The target is a MarR family transcriptional regulator from Bacillota.

Target sequence: MAEKQLEVLLRQFKELTRVYRDAVSHSGVSENVFWIWYSLILFDDEYSQQDLSNTWSLAKQTVNNIITQMVHNHYVILELVPDSRNRKIIRLTDRGRQYGASIVKPIFEAEKRVLQRIDPGELVACTTALTKFTSILKEEIDEG

Starting minibinder: SSSKALRRELLKKFLPRFPSRRSRRAFKRLVRKIERREENGGDVDEEYTEEDLYVAFMILLFLARDFYSFFGDDDD

In silico complex, binder last:
Amino acid sequence: MAEKQLEVLLRQFKELTRVYRDAVSHSGVSENVFWIWYSLILFDDEYSQQDLSNTWSLAKQTVNNIITQMVHNHYVILELVPDSRNRKIIRLTDRGRQYGASIVKPIFEAEKRVLQRIDPGELVACTTALTKFTSILKEEIDEG
Amino acid sequence: SSSKALRRELLKKFLPRFPSRRSRRAFKRLVRKIERREENGGDVDEEYTEEDLYVAFMILLFLARDFYSFFGDDDD
Repeated sequence: MAEKQLEVLLRQFKELTRVYRDAVSHSGVSENVFWIWYSLILFDDEYSQQDLSNTWSLAKQTVNNIITQMVHNHYVILELVPDSRNRKIIRLTDRGRQYGASIVKPIFEAEKRVLQRIDPGELVACTTALTKFTSILKEEIDEG
Repeated sequence: SSSKALRRELLKKFLPRFPSRRSRRAFKRLVRKIERREENGGDVDEEYTEEDLYVAFMILLFLARDFYSFFGDDDD
């Protein structure tokens, strides 16, 4: 029983990734570019390139290339952070906010429709359960 | 307590993935609601904002992407 439930869980992780990957493939930008836009638009806050690299587990040069292109297209500007070694804050321009919103809107709207069709408590419980599962599994593996 | 252990694990695992001031605040707010729910055996009439649920989506997405990256490519 428990082993069957674990198999189902792992299969759903794979399916979740495939569903998002397929949806993102229709956005007109690469996956890495999409998820950077997703972060910038969702919170509309000051990010560094290091922050985006950490959030999405992306190589620093990958993030730099993407942000440099966004600067050239006038979607963002870079501001040097005082007292920080070469750390620059990424700020959306109005043009970038408008464009980035159009890129991520299909995914945001789909997620909003999911929320209308499932119990929000179940979504949060799922997140909690997966976090517990991952933590306990690591402990049991480390004990050997 | 188990709710405090859960809170600690959530912060350890995901706080670095929410680095901006607004994203960090949104994440911590959801964590407090999760902790409260855990303390009360899941029987809490908790209201989740749209932002709470997008944070939950991001956590699920991080878990799924980290899992896929660890095991490599799709083997279908």

All structures and binding effects described here were predicted by computation, and none was measured.

The first step made R37Y, A56V and L60I in the binder. Arg37 had grazed the target's Gly121, while Ala56 and Leu60 rested on its Leu123 and Thr127. Predicted binding was about the same, so the starting design remained the incumbent, the best so far. Val56 still met target Leu123, Ile60 made only light contacts, and Tyr37 found no steady partner.

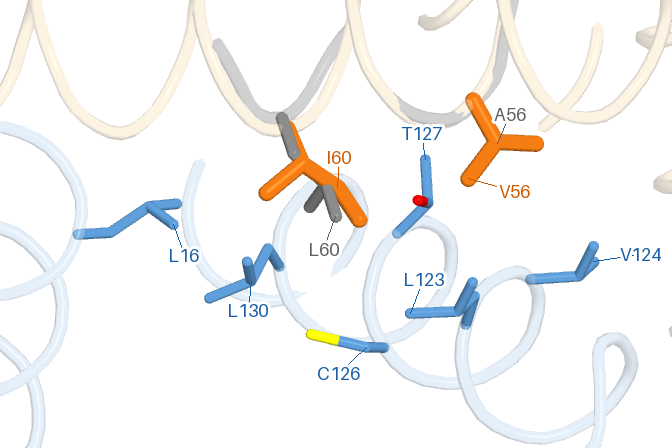
L60I and A56V, with old side chains gray, new ones orange and target residues, including Leu123 and Thr127, blue. In every panel, a dashed line is a polar contact in that particular model; the text goes by what most predictions agree on, which may be fewer bonds.

Step two tried L30M and L63M, replacing leucines that lay against target Val124 and against target Phe13 and Leu130, respectively. The pair was expected to help, and this design became the incumbent. Both methionines kept those partners, and Met63 also reached target Thr131. Its longer, flexible chain may have fitted better, though neither mutation was tested alone.

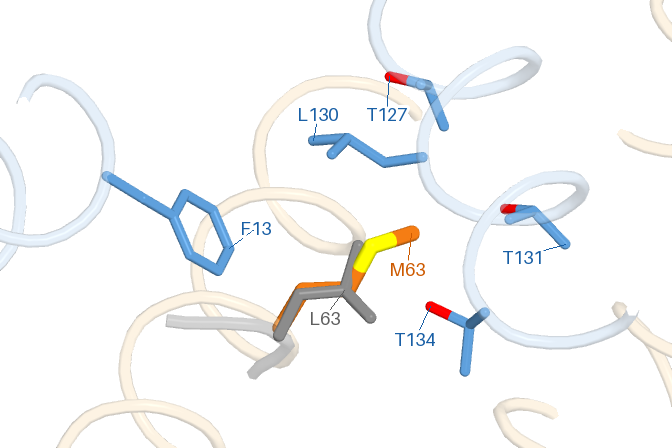
L63M beside target Phe13, Leu130 and Thr131.

Next came E38M, L60M and R65L. Glu38 had formed a salt bridge with the target's Lys132, Leu60 touched its Cys126 and Thr127, and Arg65 lay on its Trp35 and Trp56. By the model, this variant was less likely to bind. Met60 shifted to target Leu130. Met38 and Leu65 kept their neighbors but lost the salt bridge and a hydrogen bond to target Trp56's backbone, plausibly the cost.

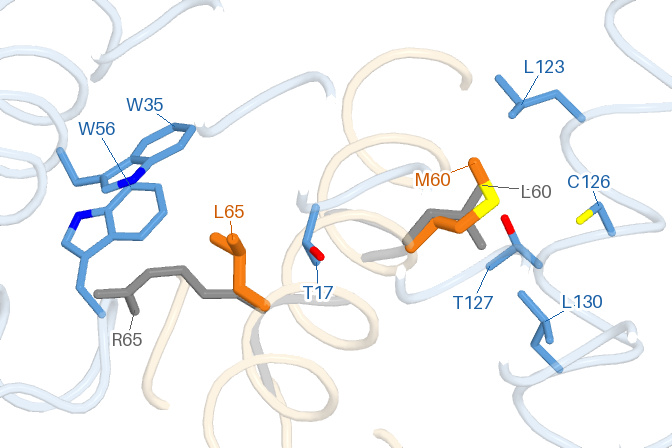
L60M and R65L with target Trp35, Trp56 and Leu130.

Step four introduced L53F, I59Y and L60H. Leu53 had covered target Pro120 and Leu123, while Ile59 and Leu60 shared target Thr127. The combination was expected to hurt badly. All three rings added contacts, including hydrogen bonds to target Thr127 and Thr131, but binder Ala56 lost its backbone bond to Thr127. The extra bulk may have unseated the helix.

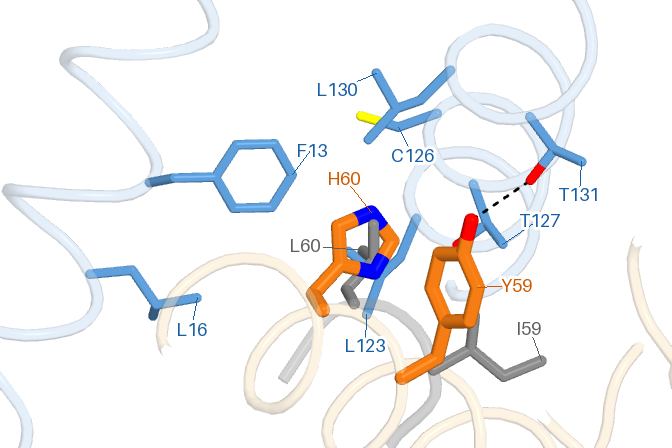
L60H and I59Y near target Cys126, Thr127 and Thr131.

I34A and I59V shortened side chains that had leaned on target Thr128 and Thr127, respectively. The model made binding less likely. Ala34 only brushed its partner, and although Val59 held on to target Thr127, binder Leu60 lost it. Thinner hydrophobic packing was a likely cause.

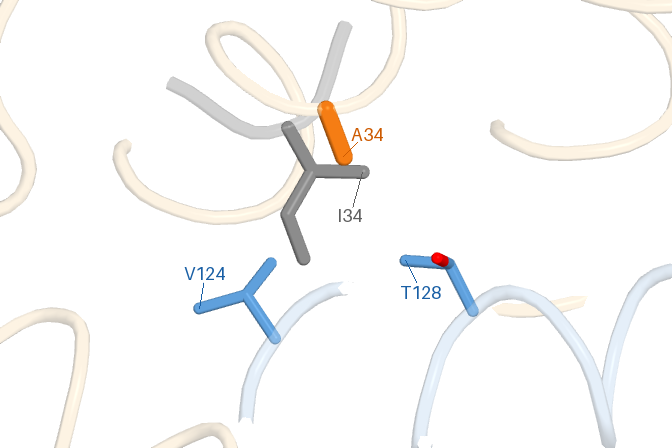
I34A opposite target Val124 and Thr128.

Step six combined K13Y, R37K and F57Q. Lys13 and Arg37 had only skimmed the target, whereas Phe57 sat against its Tyr20, Glu111 and Leu115. The result was far less likely to bind, by the model. Gln57 hydrogen-bonded to the first two but abandoned Leu115, and Tyr13 and Lys37 offered little. Polar bonds probably could not replace the ring's hydrophobic cover.

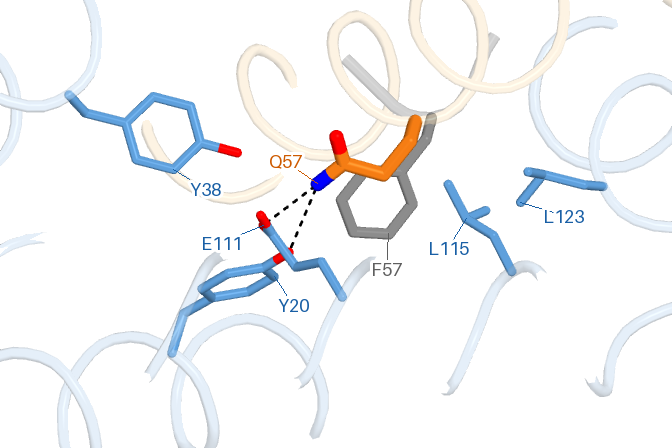
F57Q among target Tyr20, Glu111 and Leu115.

E9Q, I59R and M63N followed. Glu9 had touched the target's Thr131 and Ser135, Ile59 its Thr127, and Met63 its Phe13, Leu130 and Thr131. These mutations were expected to hurt a great deal. Gln9 and Arg59 made new hydrogen bonds, but Asn63 placed an amide against target Phe13 and Leu130. Stripping water from polar groups in such oily surroundings may have outweighed the gains.

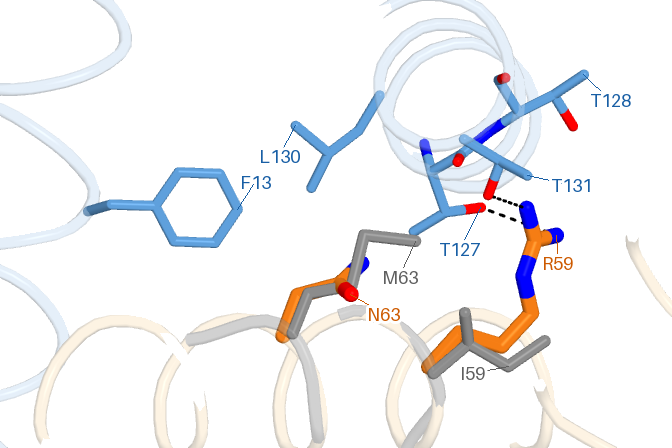
M63N and I59R with target Phe13, Thr127, Leu130 and Thr131.

In step eight, the mutations were R22N and A56S. Arg22 had brushed target Asp44, and Ala56 met target Leu123 and Thr127. The model saw little difference, and the incumbent stayed. Asn22 had no lasting contact, while Ser56, apparently small enough for the site, fitted against target Leu123 and Val124.

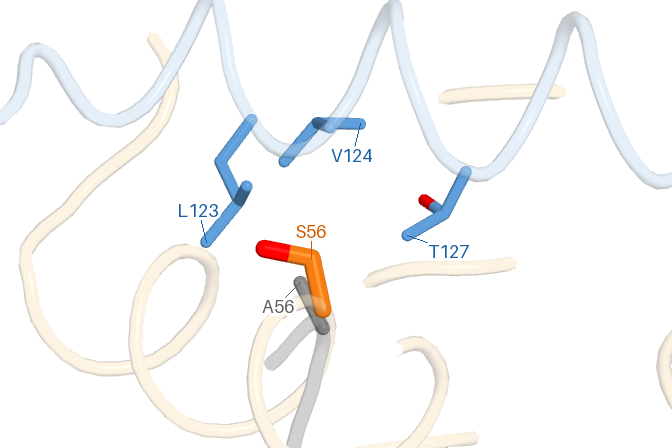
A56S beside target Leu123, Val124 and Thr127.

R22E and Y68E changed the same peripheral arginine and a tyrosine that lay on target Thr17 and hydrogen-bonded to target Arg21. They were expected neither to help nor to hurt. Glu68 formed a salt bridge with that Arg21 but also approached the target's Glu31, so attraction and repulsion may have cancelled.

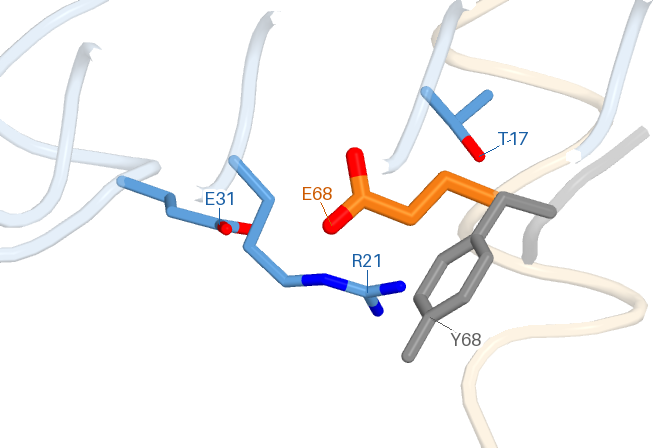
Y68E with target Thr17, Arg21 and Glu31.

Step ten brought K13R, L53G and A64M. Lys13 had grazed the target's Thr134, Leu53 rested on its Pro120 and Leu123, and Ala64 on its Phe13 and Leu16. More likely to bind by the model, this design became the incumbent. Met64 spanned target Leu16, Thr17, Tyr20 and Trp35, Arg13 settled onto target Thr134, and Gly53 kept only faint contacts. Filling a largely hydrophobic hollow with methionine was a plausible benefit, but the three mutations shared the credit.

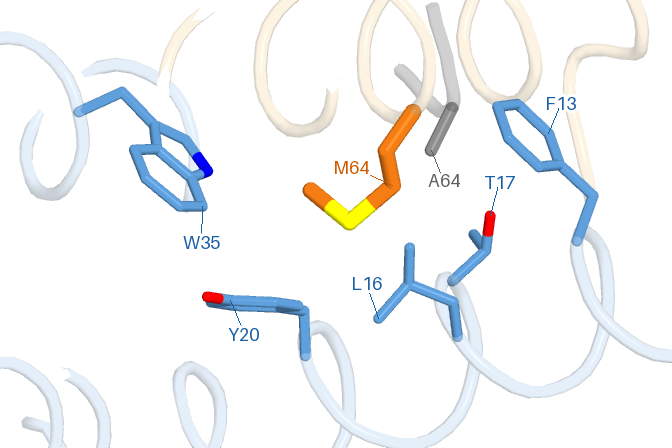
A64M among target Phe13, Leu16, Thr17, Tyr20 and Trp35.

D52V and M64L then replaced an aspartate at the edge of target Val124 and the methionine in that hollow. Together they were expected to hurt. Val52 remained marginal, while Leu64 kept target Leu16, Thr17 and Tyr20 but fell short of Trp35, suggesting that reach mattered.

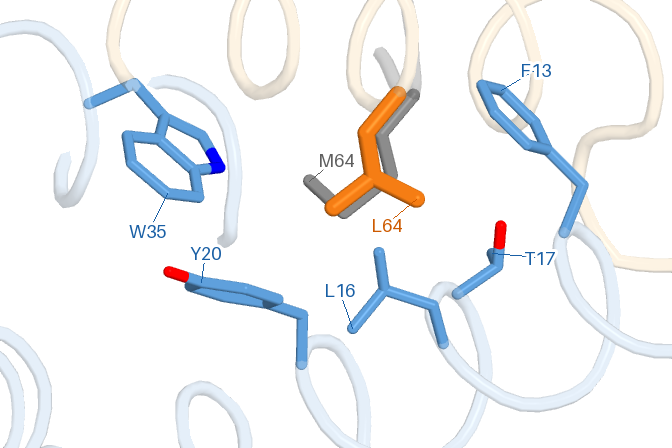
M64L with target Leu16, Tyr20 and Trp35.

Step twelve made E38G, L60V and F62R. Glu38 had paired with the target's Lys132, Leu60 touched its Cys126, and Phe62 covered its Thr55 and Trp56. Binding became less likely, by the model. The salt bridge vanished, Val60 made only glancing contacts, and Arg62 retained just target Trp56. Any of these losses could have contributed, as could glycine's tendency to loosen a helix.

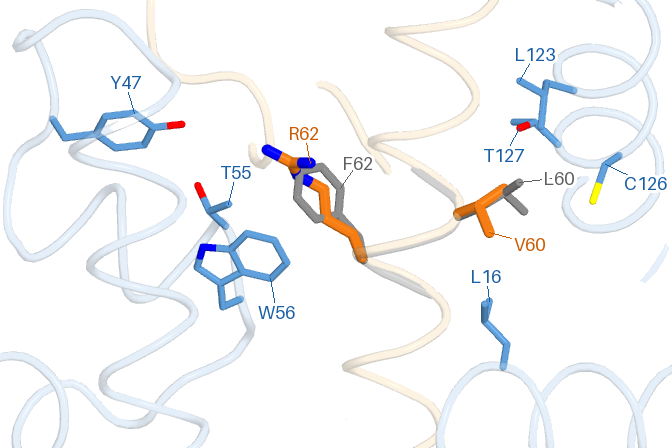
L60V and F62R near target Thr55, Trp56 and Cys126.

R17K and S69Q came next. Arg17 had hydrogen-bonded to the target backbone at Asn54 and Thr55, and Ser69 had no regular partner. The variant was predicted to be about as likely to bind as the incumbent and was not kept. Lys17 traded one bond to target Thr55 for one to Ser57, seemingly an even exchange, while Gln69 merely skimmed the surface.

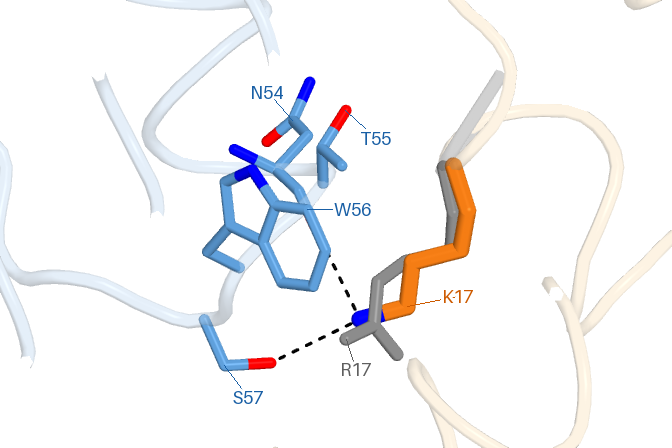
R17K beside target Asn54, Thr55 and Ser57.

Step fourteen tried L6M, L60F and D76P. Leu6 had lain on target Thr131 and Lys132, Leu60 on target Cys126, and Asp76 had no stable contact. The set was expected to hurt. Met6 added target Thr128 and Phe60 added target Phe13, Leu16 and Leu130, yet binder Glu38 and Arg65 lost their salt bridges. Perhaps accommodating the ring shifted the binder.

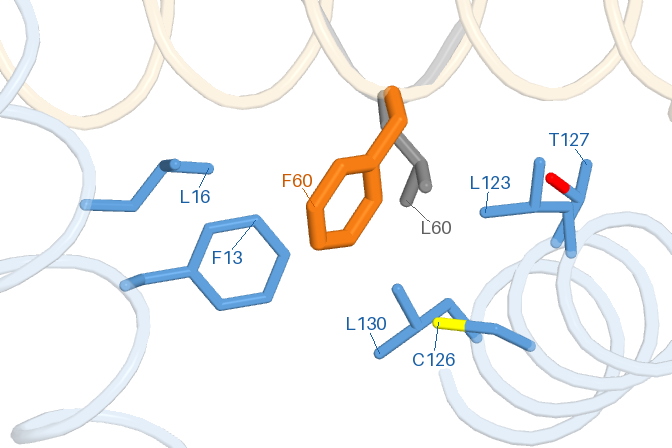
L60F among target Phe13, Leu16, Cys126 and Leu130.

K4E and R17K altered a lysine away from the interface and the arginine bonded to target Asn54 and Thr55. The modelled outlook hardly moved. Glu4 stayed out of contact and Lys17 still engaged both target residues, which probably made it an adequate substitute.

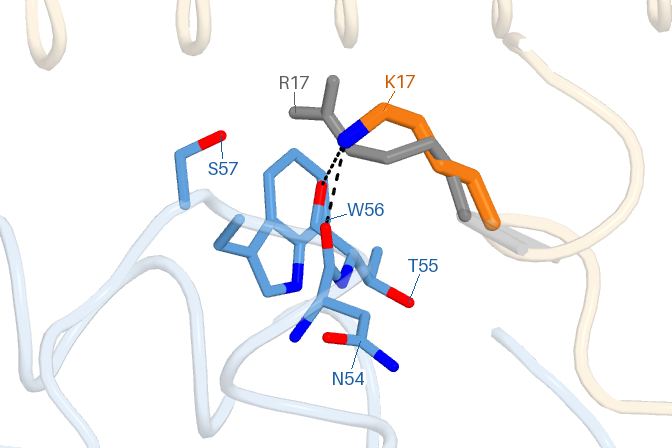
R17K with target Asn54, Thr55 and Trp56.

Step sixteen combined M30L, F67Y and S69Q. Met30 had touched target Val124, Phe67 target Phe13 and Lys14, and Ser69 nothing consistently. No real change in binding was expected. Leu30 kept its partner, Tyr67 added target Thr17, and Gln69 bonded to target Ser57's backbone. Tolerance of leucine's return hinted, without proving it, that L63M had mattered more in step two.

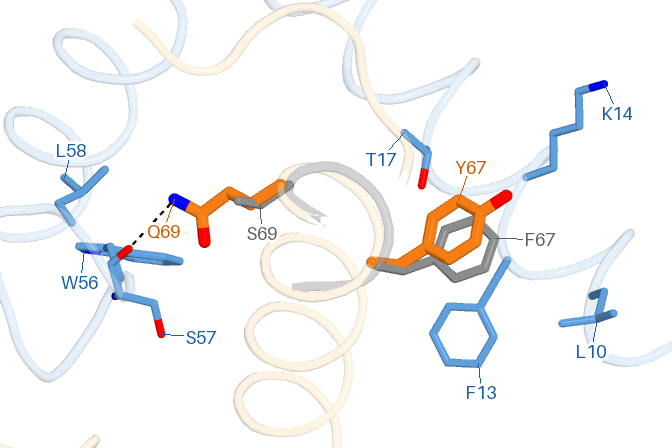
F67Y and S69Q near target Phe13, Lys14, Thr17 and Ser57.

R17K and F67Y then reappeared alongside M58K. Arg17 had held the target's Asn54 and Thr55, Phe67 its Phe13 and Lys14, and Met58 its Phe43. By the model, binding was about equally likely. Lys17 bonded to target Thr55 and Ser57, and Tyr67 again reached target Thr17. Lys58 still lay on target Phe43, presumably using its hydrocarbon stem much as methionine had.

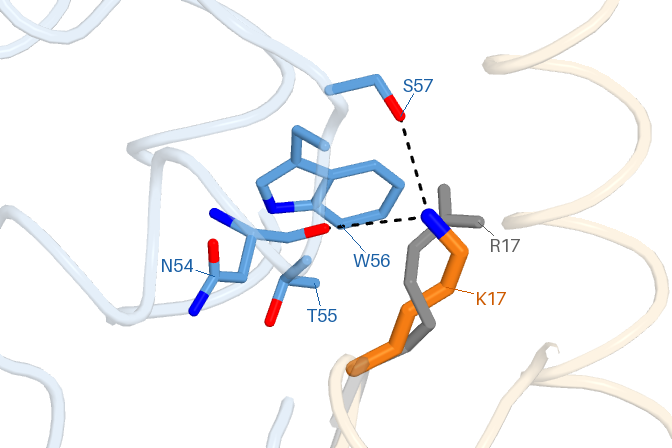
R17K alongside target Thr55, Trp56 and Ser57.

Step eighteen paired P19S with S69Q, changing a loop proline against target Tyr47 and Asp51 and the unengaged serine. The expected effect was neutral. Ser19 kept both neighbors, suggesting that the proline ring was dispensable, and Gln69 made only passing contacts.

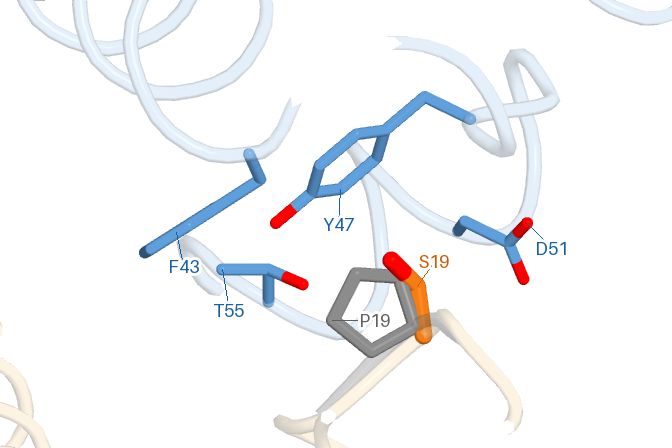
P19S beside target Tyr47 and Asp51.

The best design overall was the incumbent from step ten, carrying K13R, L30M, L53G, L63M and A64M. By the model, it was more likely to bind than the start, and its interface was predicted with confidence.

Final sequence: SSSKALRRELLKRFLPRFPSRRSRRAFKRMVRKIERREENGGDVDEEYTEEDGYVAFMILLFMMRDFYSFFGDDDD

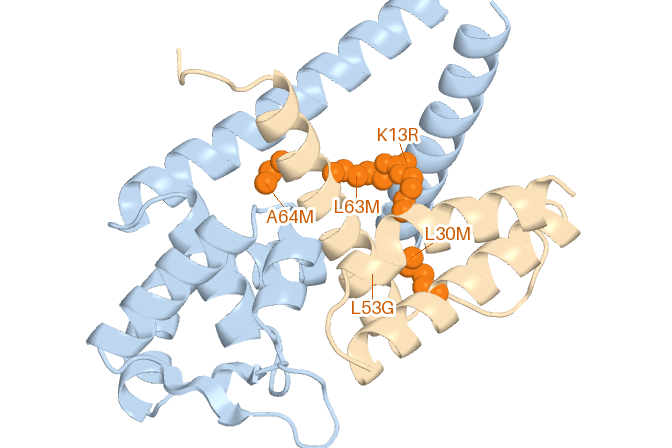
The final complex, with the target pale blue, the binder pale orange and side chains that differ from the start as orange spheres.

For this target, the predictions favor a hydrophobic face on the binder's third helix. That means long, flexible side chains at 63, against target Phe13 and Leu130, and at 64, reaching target Tyr20 and Trp35. Around them, the preferred design has aromatic rings at 57 and 62 and medium aliphatic residues at 59, 60 and 61. Polar anchors complete it, with binder Glu38 and Arg65 pairing with target Lys132 and Glu31, and arginine or lysine at 17 meeting the target backbone near Thr55. Binder positions 19, 22 and 69 appear permissive.

Although the mutations always came in groups, the predictions argue against polar residues at 57, 59 or 63, bulky rings at 59 or 60, trimming 34 or 64, and giving up the salt bridges. Extra hydrogen bonds did not rescue predicted binding when they came at the expense of the hydrophobic face.